# Substitutions in a minibinder against a tubulin/FtsZ GTPase domain

The target, from a eukaryotic tubulin/FtsZ GTPase domain-containing protein, had the sequence: MREIVHIQAGQCGNQIGAKFWEVISDEHGIDPTGSYHGDSDLQLERINVYYNEATGNKYVPRAILVDLEPGTMDSVRSGPFGQIFRPDNFPL

The starting minibinder, of 69 residues, had the sequence: DPYYGVLRVRVPRRKLLRVIRFVFSSGEVIDLWISADEDDPYVDLEFIFYEERVMERLSRRIIRIIEEN

Predicted complex (target, then binder):
Amino acid sequence: MREIVHIQAGQCGNQIGAKFWEVISDEHGIDPTGSYHGDSDLQLERINVYYNEATGNKYVPRAILVDLEPGTMDSVRSGPFGQIFRPDNFPL
Amino acid sequence: DPYYGVLRVRVPRRKLLRVIRFVFSSGEVIDLWISADEDDPYVDLEFIFYEERVMERLSRRIIRIIEEN
Repeated sequence: MREIVHIQAGQCGNQIGAKFWEVISDEHGIDPTGSYHGDSDLQLERINVYYNEATGNKYVPRAILVDLEPGTMDSVRSGPFGQIFRPDNFPL
Repeated sequence: DPYYGVLRVRVPRRKLLRVIRFVFSSGEVIDLWISADEDDPYVDLEFIFYEERVMERLSRRIIRIIEEN
């Protein structure tokens, strides 16, 4: 099975990445809490390409967020889909 | 708007960590897409850099890492 991981770095990379995950989550029927509310088997088949399944039937982006500036991380987490990222998405 | 450098490269799995470590140690990467299939001995990487000049400079070093024994 094909899996895709996205690493987003710095202010520009994390701003672009935040928008990307907002769009992809909406396309796959995933809300900001990571819950699937879609109505398509095609969505379900593709979720595992972009997401890992976590406890509680939550889907977590296959994303790694790297930034030396705390303000950028605060901006991402306060955005519309900022809650979808978990501690494991921030390895540093 | 910024004009980023984009580099797409197929990397043998044994070289993957060295390439990623080198590029990220430069501090000049915006993002990286890693596309892997367990049946493919190569991994597809797409780096996005702040400038095309940065992409050109780093690509030569990336190719050297890939081609080393």

The site centred on the target's strand from Arg2 to Ala9. The binder's second strand paired with it, Ile30, Leu32, Ile34 and Ala36 forming backbone hydrogen bonds with target Ala9, Ile7, Val5 and Glu3, respectively.

All structures and changes in binding described here were computed rather than measured. Each step was made on, and compared with, the best design so far, termed the template.

## Step 1: Tyr4 to Phe, Trp33 to Asp

The model suggested that Tyr4 to Phe with Trp33 to Asp left affinity far lower. Binder Tyr4, in a loop, had no stable contact, whereas Trp33 had rested against target Ile4, His6 and Phe20. The variant could not be placed reliably, but a small carboxylate would plausibly suit that largely hydrophobic patch poorly.

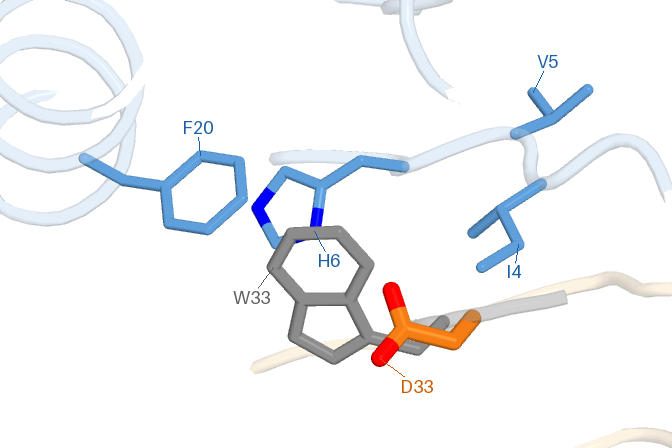
Trp33 to Asp, with the old side chain in gray, the new in orange, and target Ile4, Val5, His6 and Phe20 in blue. These views use one predicted model apiece and draw its polar contacts as dashes; the description keeps to bonds found in a majority of the models.

## Step 2: Leu32 to His, Ser35 to Met

The variant combining Leu32 to His and Ser35 to Met was predicted to bind far worse. Leu32 had lain against target Ile7, and Ser35 had hydrogen-bonded to target Arg2. No dependable complex emerged; either a polar ring beside Ile7 or the lost hydroxyl might have been responsible.

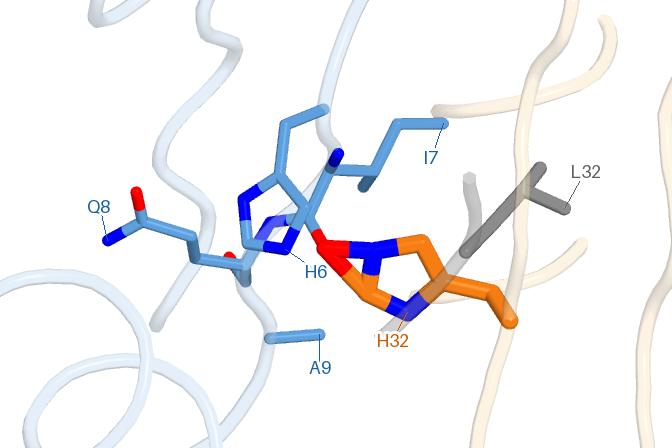
Leu32 to His, with target His6 through Ala9.

## Step 3: Asp37 to Leu, Asp44 to Ser

According to the model, Asp37 to Leu with Asp44 to Ser decreased binding. Asp37 had only grazed target Met1 and Arg2, while Asp44, on the third strand, had formed a salt bridge with Arg2. The new arrangement was uncertain, although removing negative charge near an arginine offered a likely explanation.

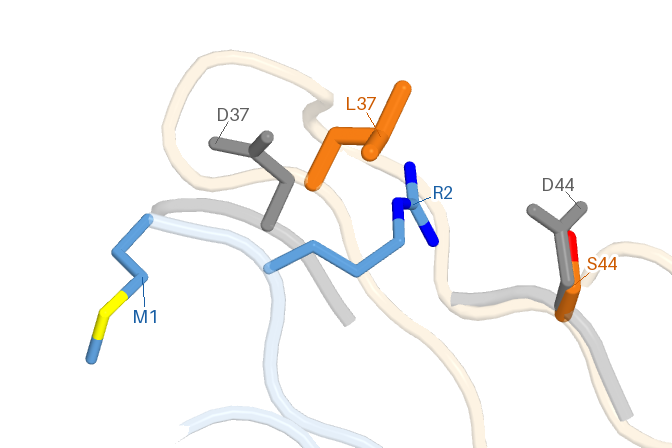
Asp37 to Leu and Asp44 to Ser, laid onto the template's pose beside target Met1 and Arg2.

## Step 4: Tyr4 to Phe

Tyr4 to Phe alone yielded a binder expected to grip more firmly, and it became the template. Neither ring contacted the target steadily, leaving the gain unexplained. The result implicated Trp33 to Asp in the loss at step 1.

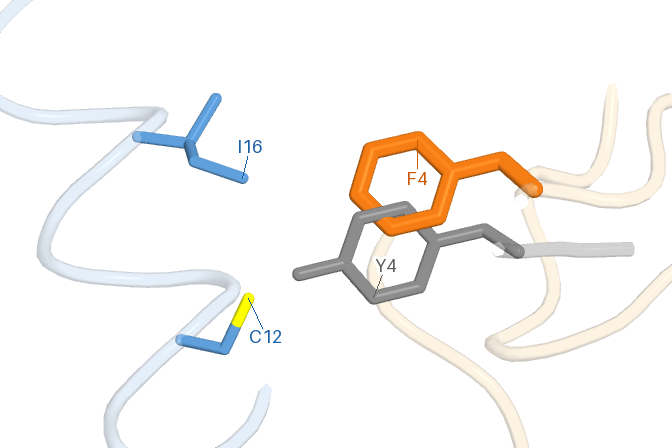
Tyr4 to Phe, with target Cys12 and Ile16.

## Step 5: Asp31 to Glu

Asp31 to Glu left modelled affinity far higher and was carried forward. Both acids, on the second strand, hydrogen-bonded to and lay against target His6, while binder Phe24 lost contact with target Ala9. The extra methylene may have let the carboxylate meet the imidazole with better geometry.

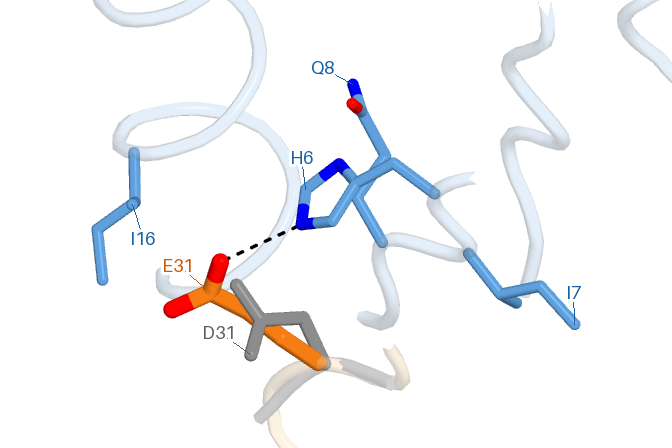
Asp31 to Glu, with target His6, Ile7, Gln8 and Ile16.

## Step 6: Ala36 to Arg

The Ala36 to Arg variant was predicted to bind far worse. Ala36 had paired with target Glu3 through its backbone. Although arginine could complement that acid, the variant found no reliable placement, and the contacts did not explain the loss.

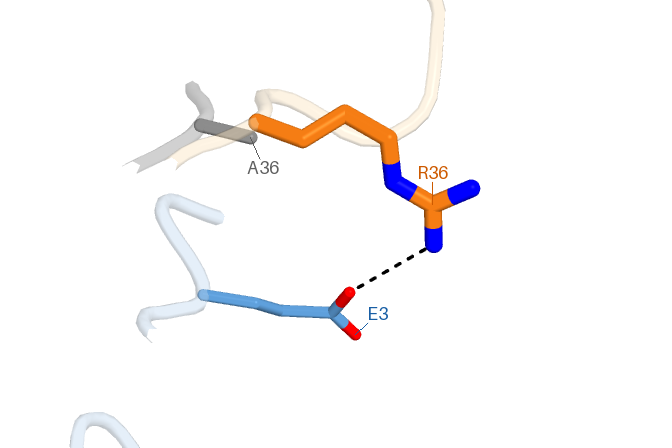
Ala36 to Arg, with target Glu3.

## Step 7: Ser35 to Asp, Glu38 to Asp

In the model, Ser35 to Asp with Glu38 to Asp increased binding, and both entered the template. Asp35 replaced a hydrogen bond to target Arg2 with a salt bridge and touched target Ile4, while binder Asp44 lost its bridge to Arg2. In the adjoining loop, Asp38 lay against target Met1 and hydrogen-bonded to its backbone, where Glu38 had made only glancing contact. This step did not separate their contributions.

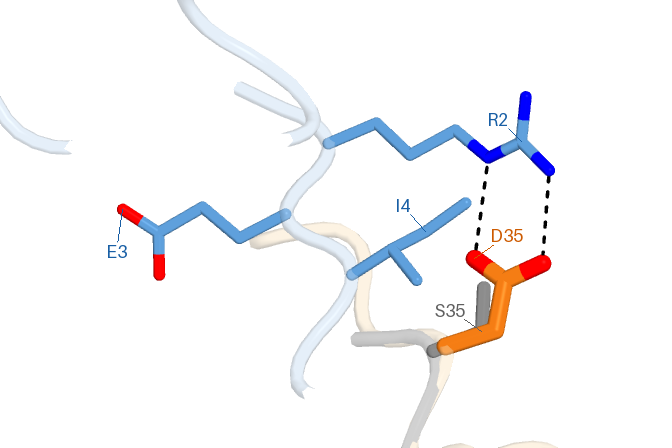
Ser35 to Asp, with target Arg2, Glu3 and Ile4.

## Step 8: Glu31 to Asp, Asp35 to Phe

Glu31 to Asp with Asp35 to Phe yielded a far weaker predicted grip. No trustworthy complex was obtained, but the pair shortened the acid at target His6 and removed the charge facing target Arg2, so both probably contributed.

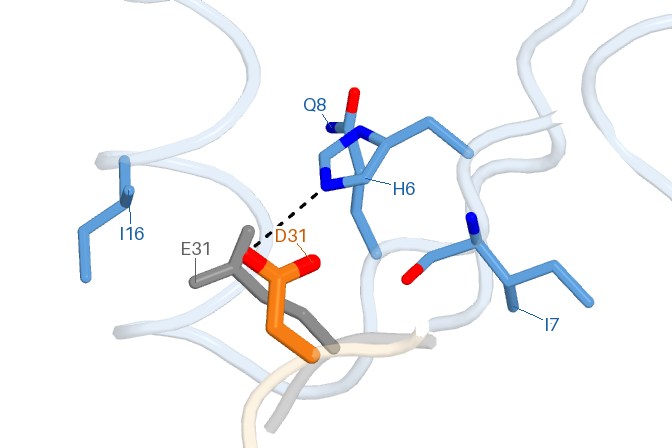
Glu31 to Asp, with target His6, Ile7, Gln8 and Ile16.

## Step 9: Ser26 to Thr, Ala36 to Arg

The model suggested that Ser26 to Thr with Ala36 to Arg raised affinity, and both were retained. Binder position 26, in the first helix, had no persistent contact before or after. Arg36 kept the backbone bond to target Glu3 and added packing and a salt bridge with it. Binder Phe24 gained contact with target Val66, and Asp38 stopped packing against target Met1.

Arginine had fared very differently at step 6. The newly adjacent Asp35 may have accommodated its charge, but a role for Thr26 or Asp38 could not be excluded.

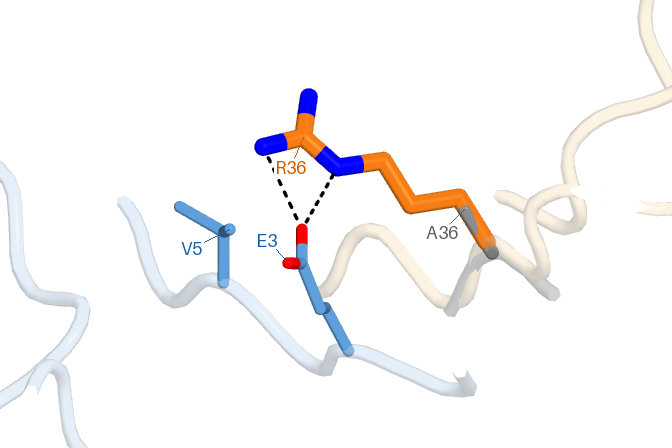
Ala36 to Arg, with target Glu3 and Val5.

## Step 10: Trp33 to Asn, Ile34 to Met

The variant with Trp33 to Asn and Ile34 to Met was computed to bind far worse. Asn33 merely brushed target Ile4, Val5 and His6 and did not reach Phe20. Met34 kept its backbone bond and packing with target Val5 but lost Ile7. Hydrophobic cover thus shrank on both faces of the paired strands, a likely cause.

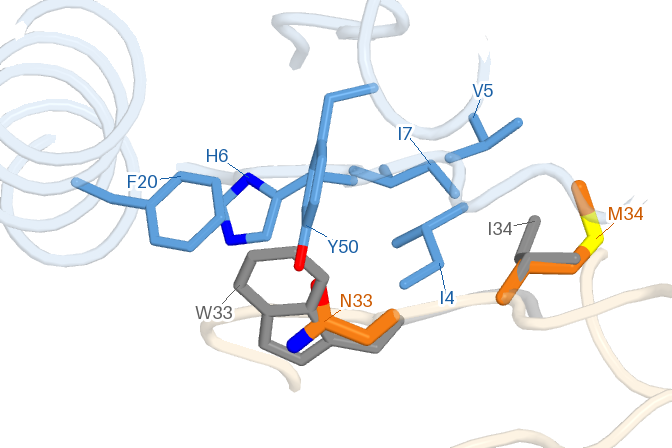
Trp33 to Asn and Ile34 to Met, with target Ile4 through Ile7, Phe20 and Tyr50.

## Step 11: Leu32 to Ile

According to the model, Leu32 to Ile decreased binding greatly. Ile32 preserved the backbone bond and packing with target Ile7. Elsewhere, binder Ile30 lost target Cys12, and binder Tyr50 gained target Ile16. These shifts did not readily account for so large a loss.

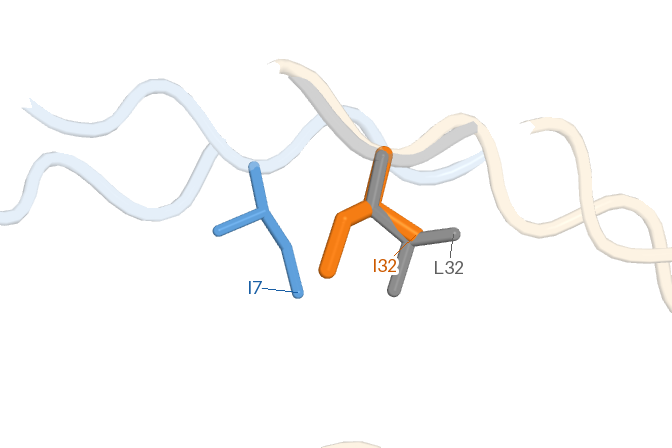
Leu32 to Ile, with target Ile7.

## Step 12: Glu31 to Asp, Arg36 to Ser

Glu31 to Asp with Arg36 to Ser gave a binder expected to hold less firmly. Asp31 still engaged target His6, but Ser36 retained only the backbone bond to target Glu3. The lost salt bridge may have mattered, although step 5 suggested that the shorter acid alone could have sufficed.

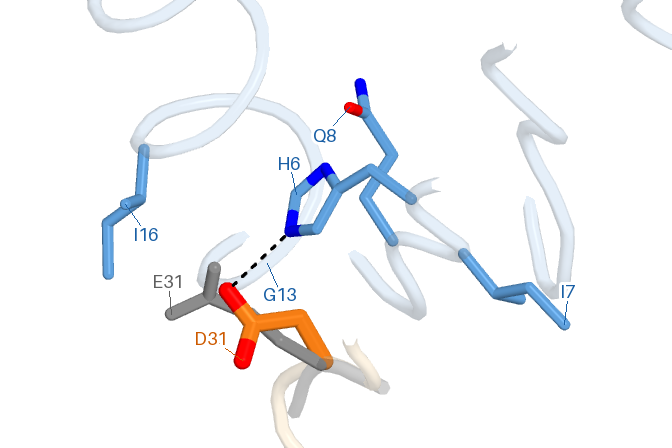
Glu31 to Asp, with target His6, Ile7, Gln8, Gly13 and Ile16.

## Step 13: Asp35 to Phe

Asp35 to Phe left predicted affinity lower. The ring still touched target Ile4 but could not form a salt bridge with Arg2, and binder Arg36 now lay near the like charge of target Arg62. Charge therefore appeared more useful than bulk here.

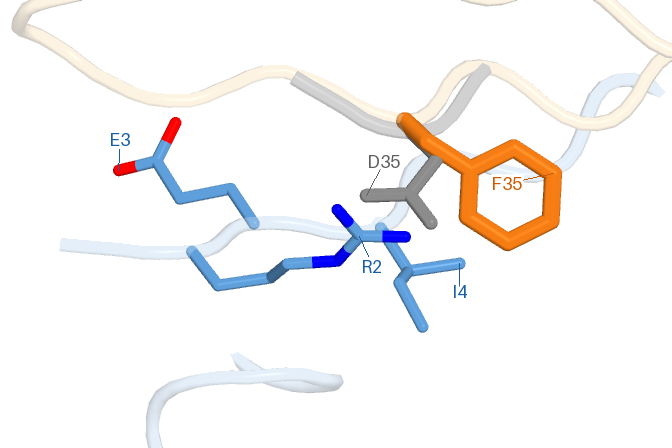
Asp35 to Phe, with target Arg2, Glu3 and Ile4.

## Step 14: Asp38 to Glu

The Asp38 to Glu variant was modelled to bind about as well and was not adopted. Glu38 lost the hydrogen bond to the backbone of target Met1. That bond seemed dispensable, which indirectly favored Asp35 as the source of the gain at step 7.

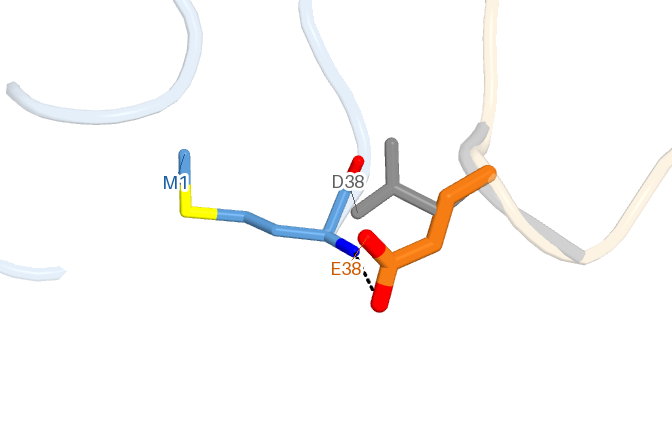
Asp38 to Glu, with target Met1.

## Step 15: Arg36 to Lys

In the model, Arg36 to Lys left binding essentially unaffected, and the template kept arginine. Lysine reproduced the backbone bond, packing and salt bridge with target Glu3, suggesting that either long cationic side chain could serve.

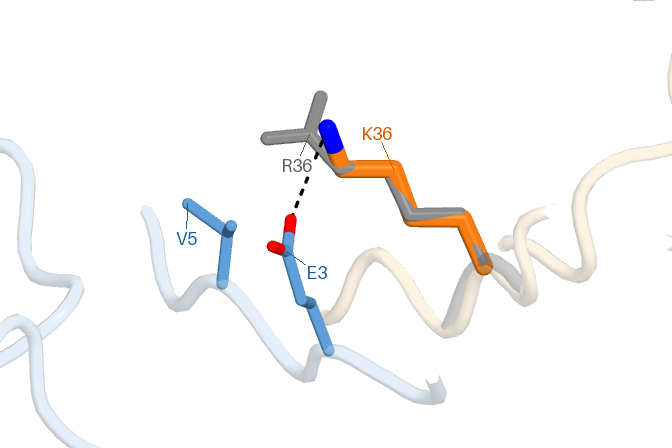
Arg36 to Lys, with target Glu3 and Val5.

## Step 16: Asp35 to Leu, Asp38 to Phe

Asp35 to Leu with Asp38 to Phe yielded a looser predicted grip. Leu35 only skimmed target Arg2, Glu3 and Ile4, and Phe38 scarcely reached target Met1. Given steps 13 and 14, the lost salt bridge to Arg2 probably cost more than the lost hydrogen bond to Met1.

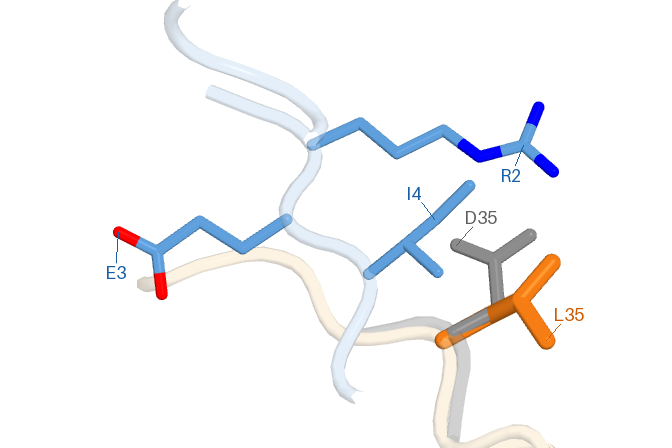
Asp35 to Leu, with target Arg2, Glu3 and Ile4.

## Step 17: Leu32 to Val

The model suggested that Leu32 to Val left affinity about where it was, and leucine stayed. Valine maintained the backbone bond and packing with target Ile7. Because valine, like isoleucine, branches at the beta carbon, branching alone could not explain step 11.

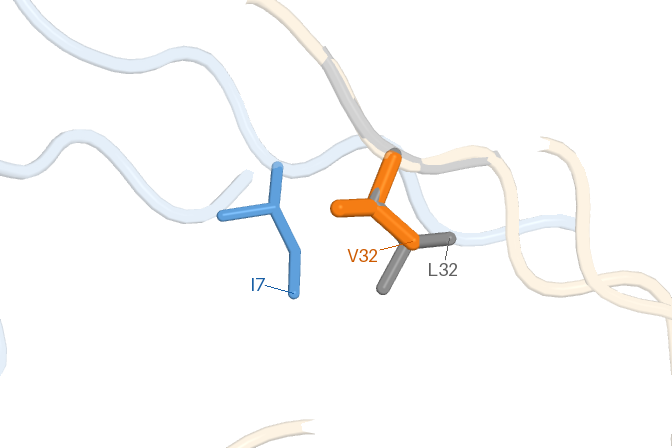
Leu32 to Val, with target Ile7.

## Step 18: Glu31 to Asp, Trp33 to Phe

The variant carrying Glu31 to Asp and Trp33 to Phe was predicted to bind far worse. Asp31 touched target His6 without hydrogen-bonding to it. Phe33 kept target His6 and Phe20 but lost Ile4, and binder Phe24 lost target Val66. Reduced reach at either substituted position could have been responsible.

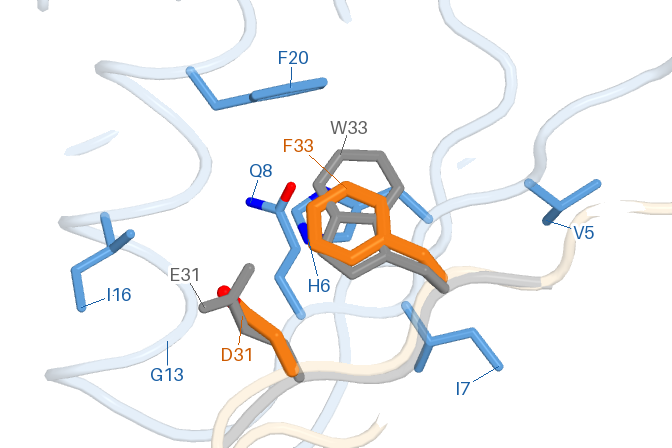
Trp33 to Phe and Glu31 to Asp, with target residues including His6, Ile16 and Phe20.

## Step 19: Asp38 to Asn

Asp38 to Asn left computed binding much the same and was not retained. Asn38 gave up the hydrogen bond to target Met1, again suggesting that this loop contact contributed little.

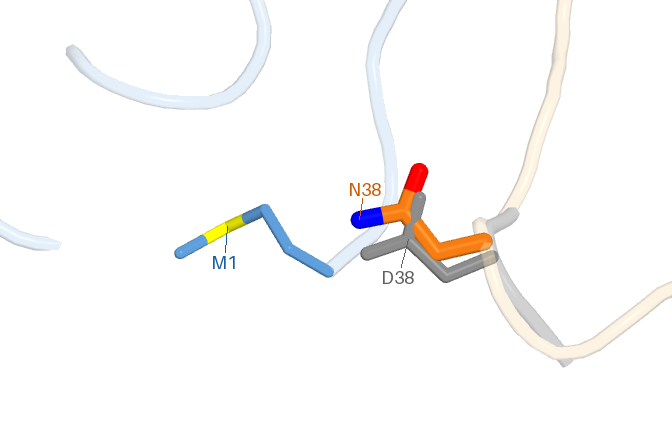
Asp38 to Asn, with target Met1.

## The final design and the target's preferences

The best design arose at step 9 and was predicted to bind far better than the start. It carried Phe4, Thr26, Glu31, Asp35, Arg36 and Asp38, giving the sequence: DPYFGVLRVRVPRRKLLRVIRFVFSTGEVIELWIDRDDDDPYVDLEFIFYEERVMERLSRRIIRIIEEN

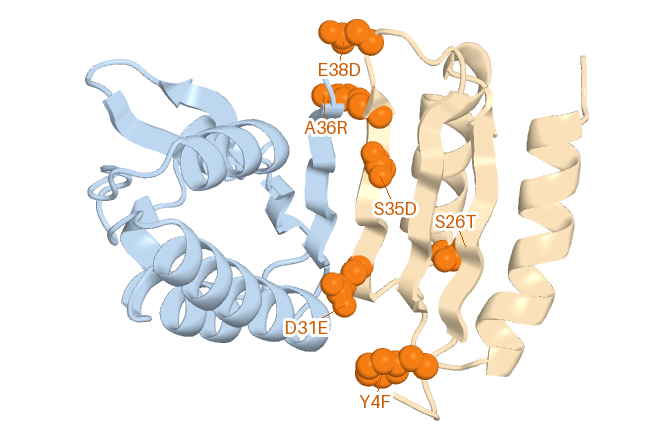
The final complex, with the target in pale blue, the binder in pale orange, and side chains differing from the start as orange spheres.

The predictions favored a binder strand paired with target Glu3 to Ala9 and supported by hydrophobic side chains. Tryptophan at binder position 33 covered target Ile4, His6 and Phe20; every variant with a smaller residue there fared far worse, though each carried another substitution. On the opposite face, binder Phe24, Leu32 and Ile34 gathered around target Ile7, and position 32 accepted valine but not isoleucine.

Among polar residues, the predictions favored glutamate over aspartate at position 31 against target His6, and aspartate at 35 against target Arg2. Arginine or lysine at 36 suited target Glu3, but this was seen only with Thr26, Asp35 and Asp38 present. Binder position 38 accepted aspartate, glutamate or asparagine, and Phe4 was preferred for no evident reason. The changes to avoid, on these predictions, were shrinking Trp33, shortening Glu31, placing isoleucine at 32 and exchanging the charge at 35 for a hydrophobic side chain.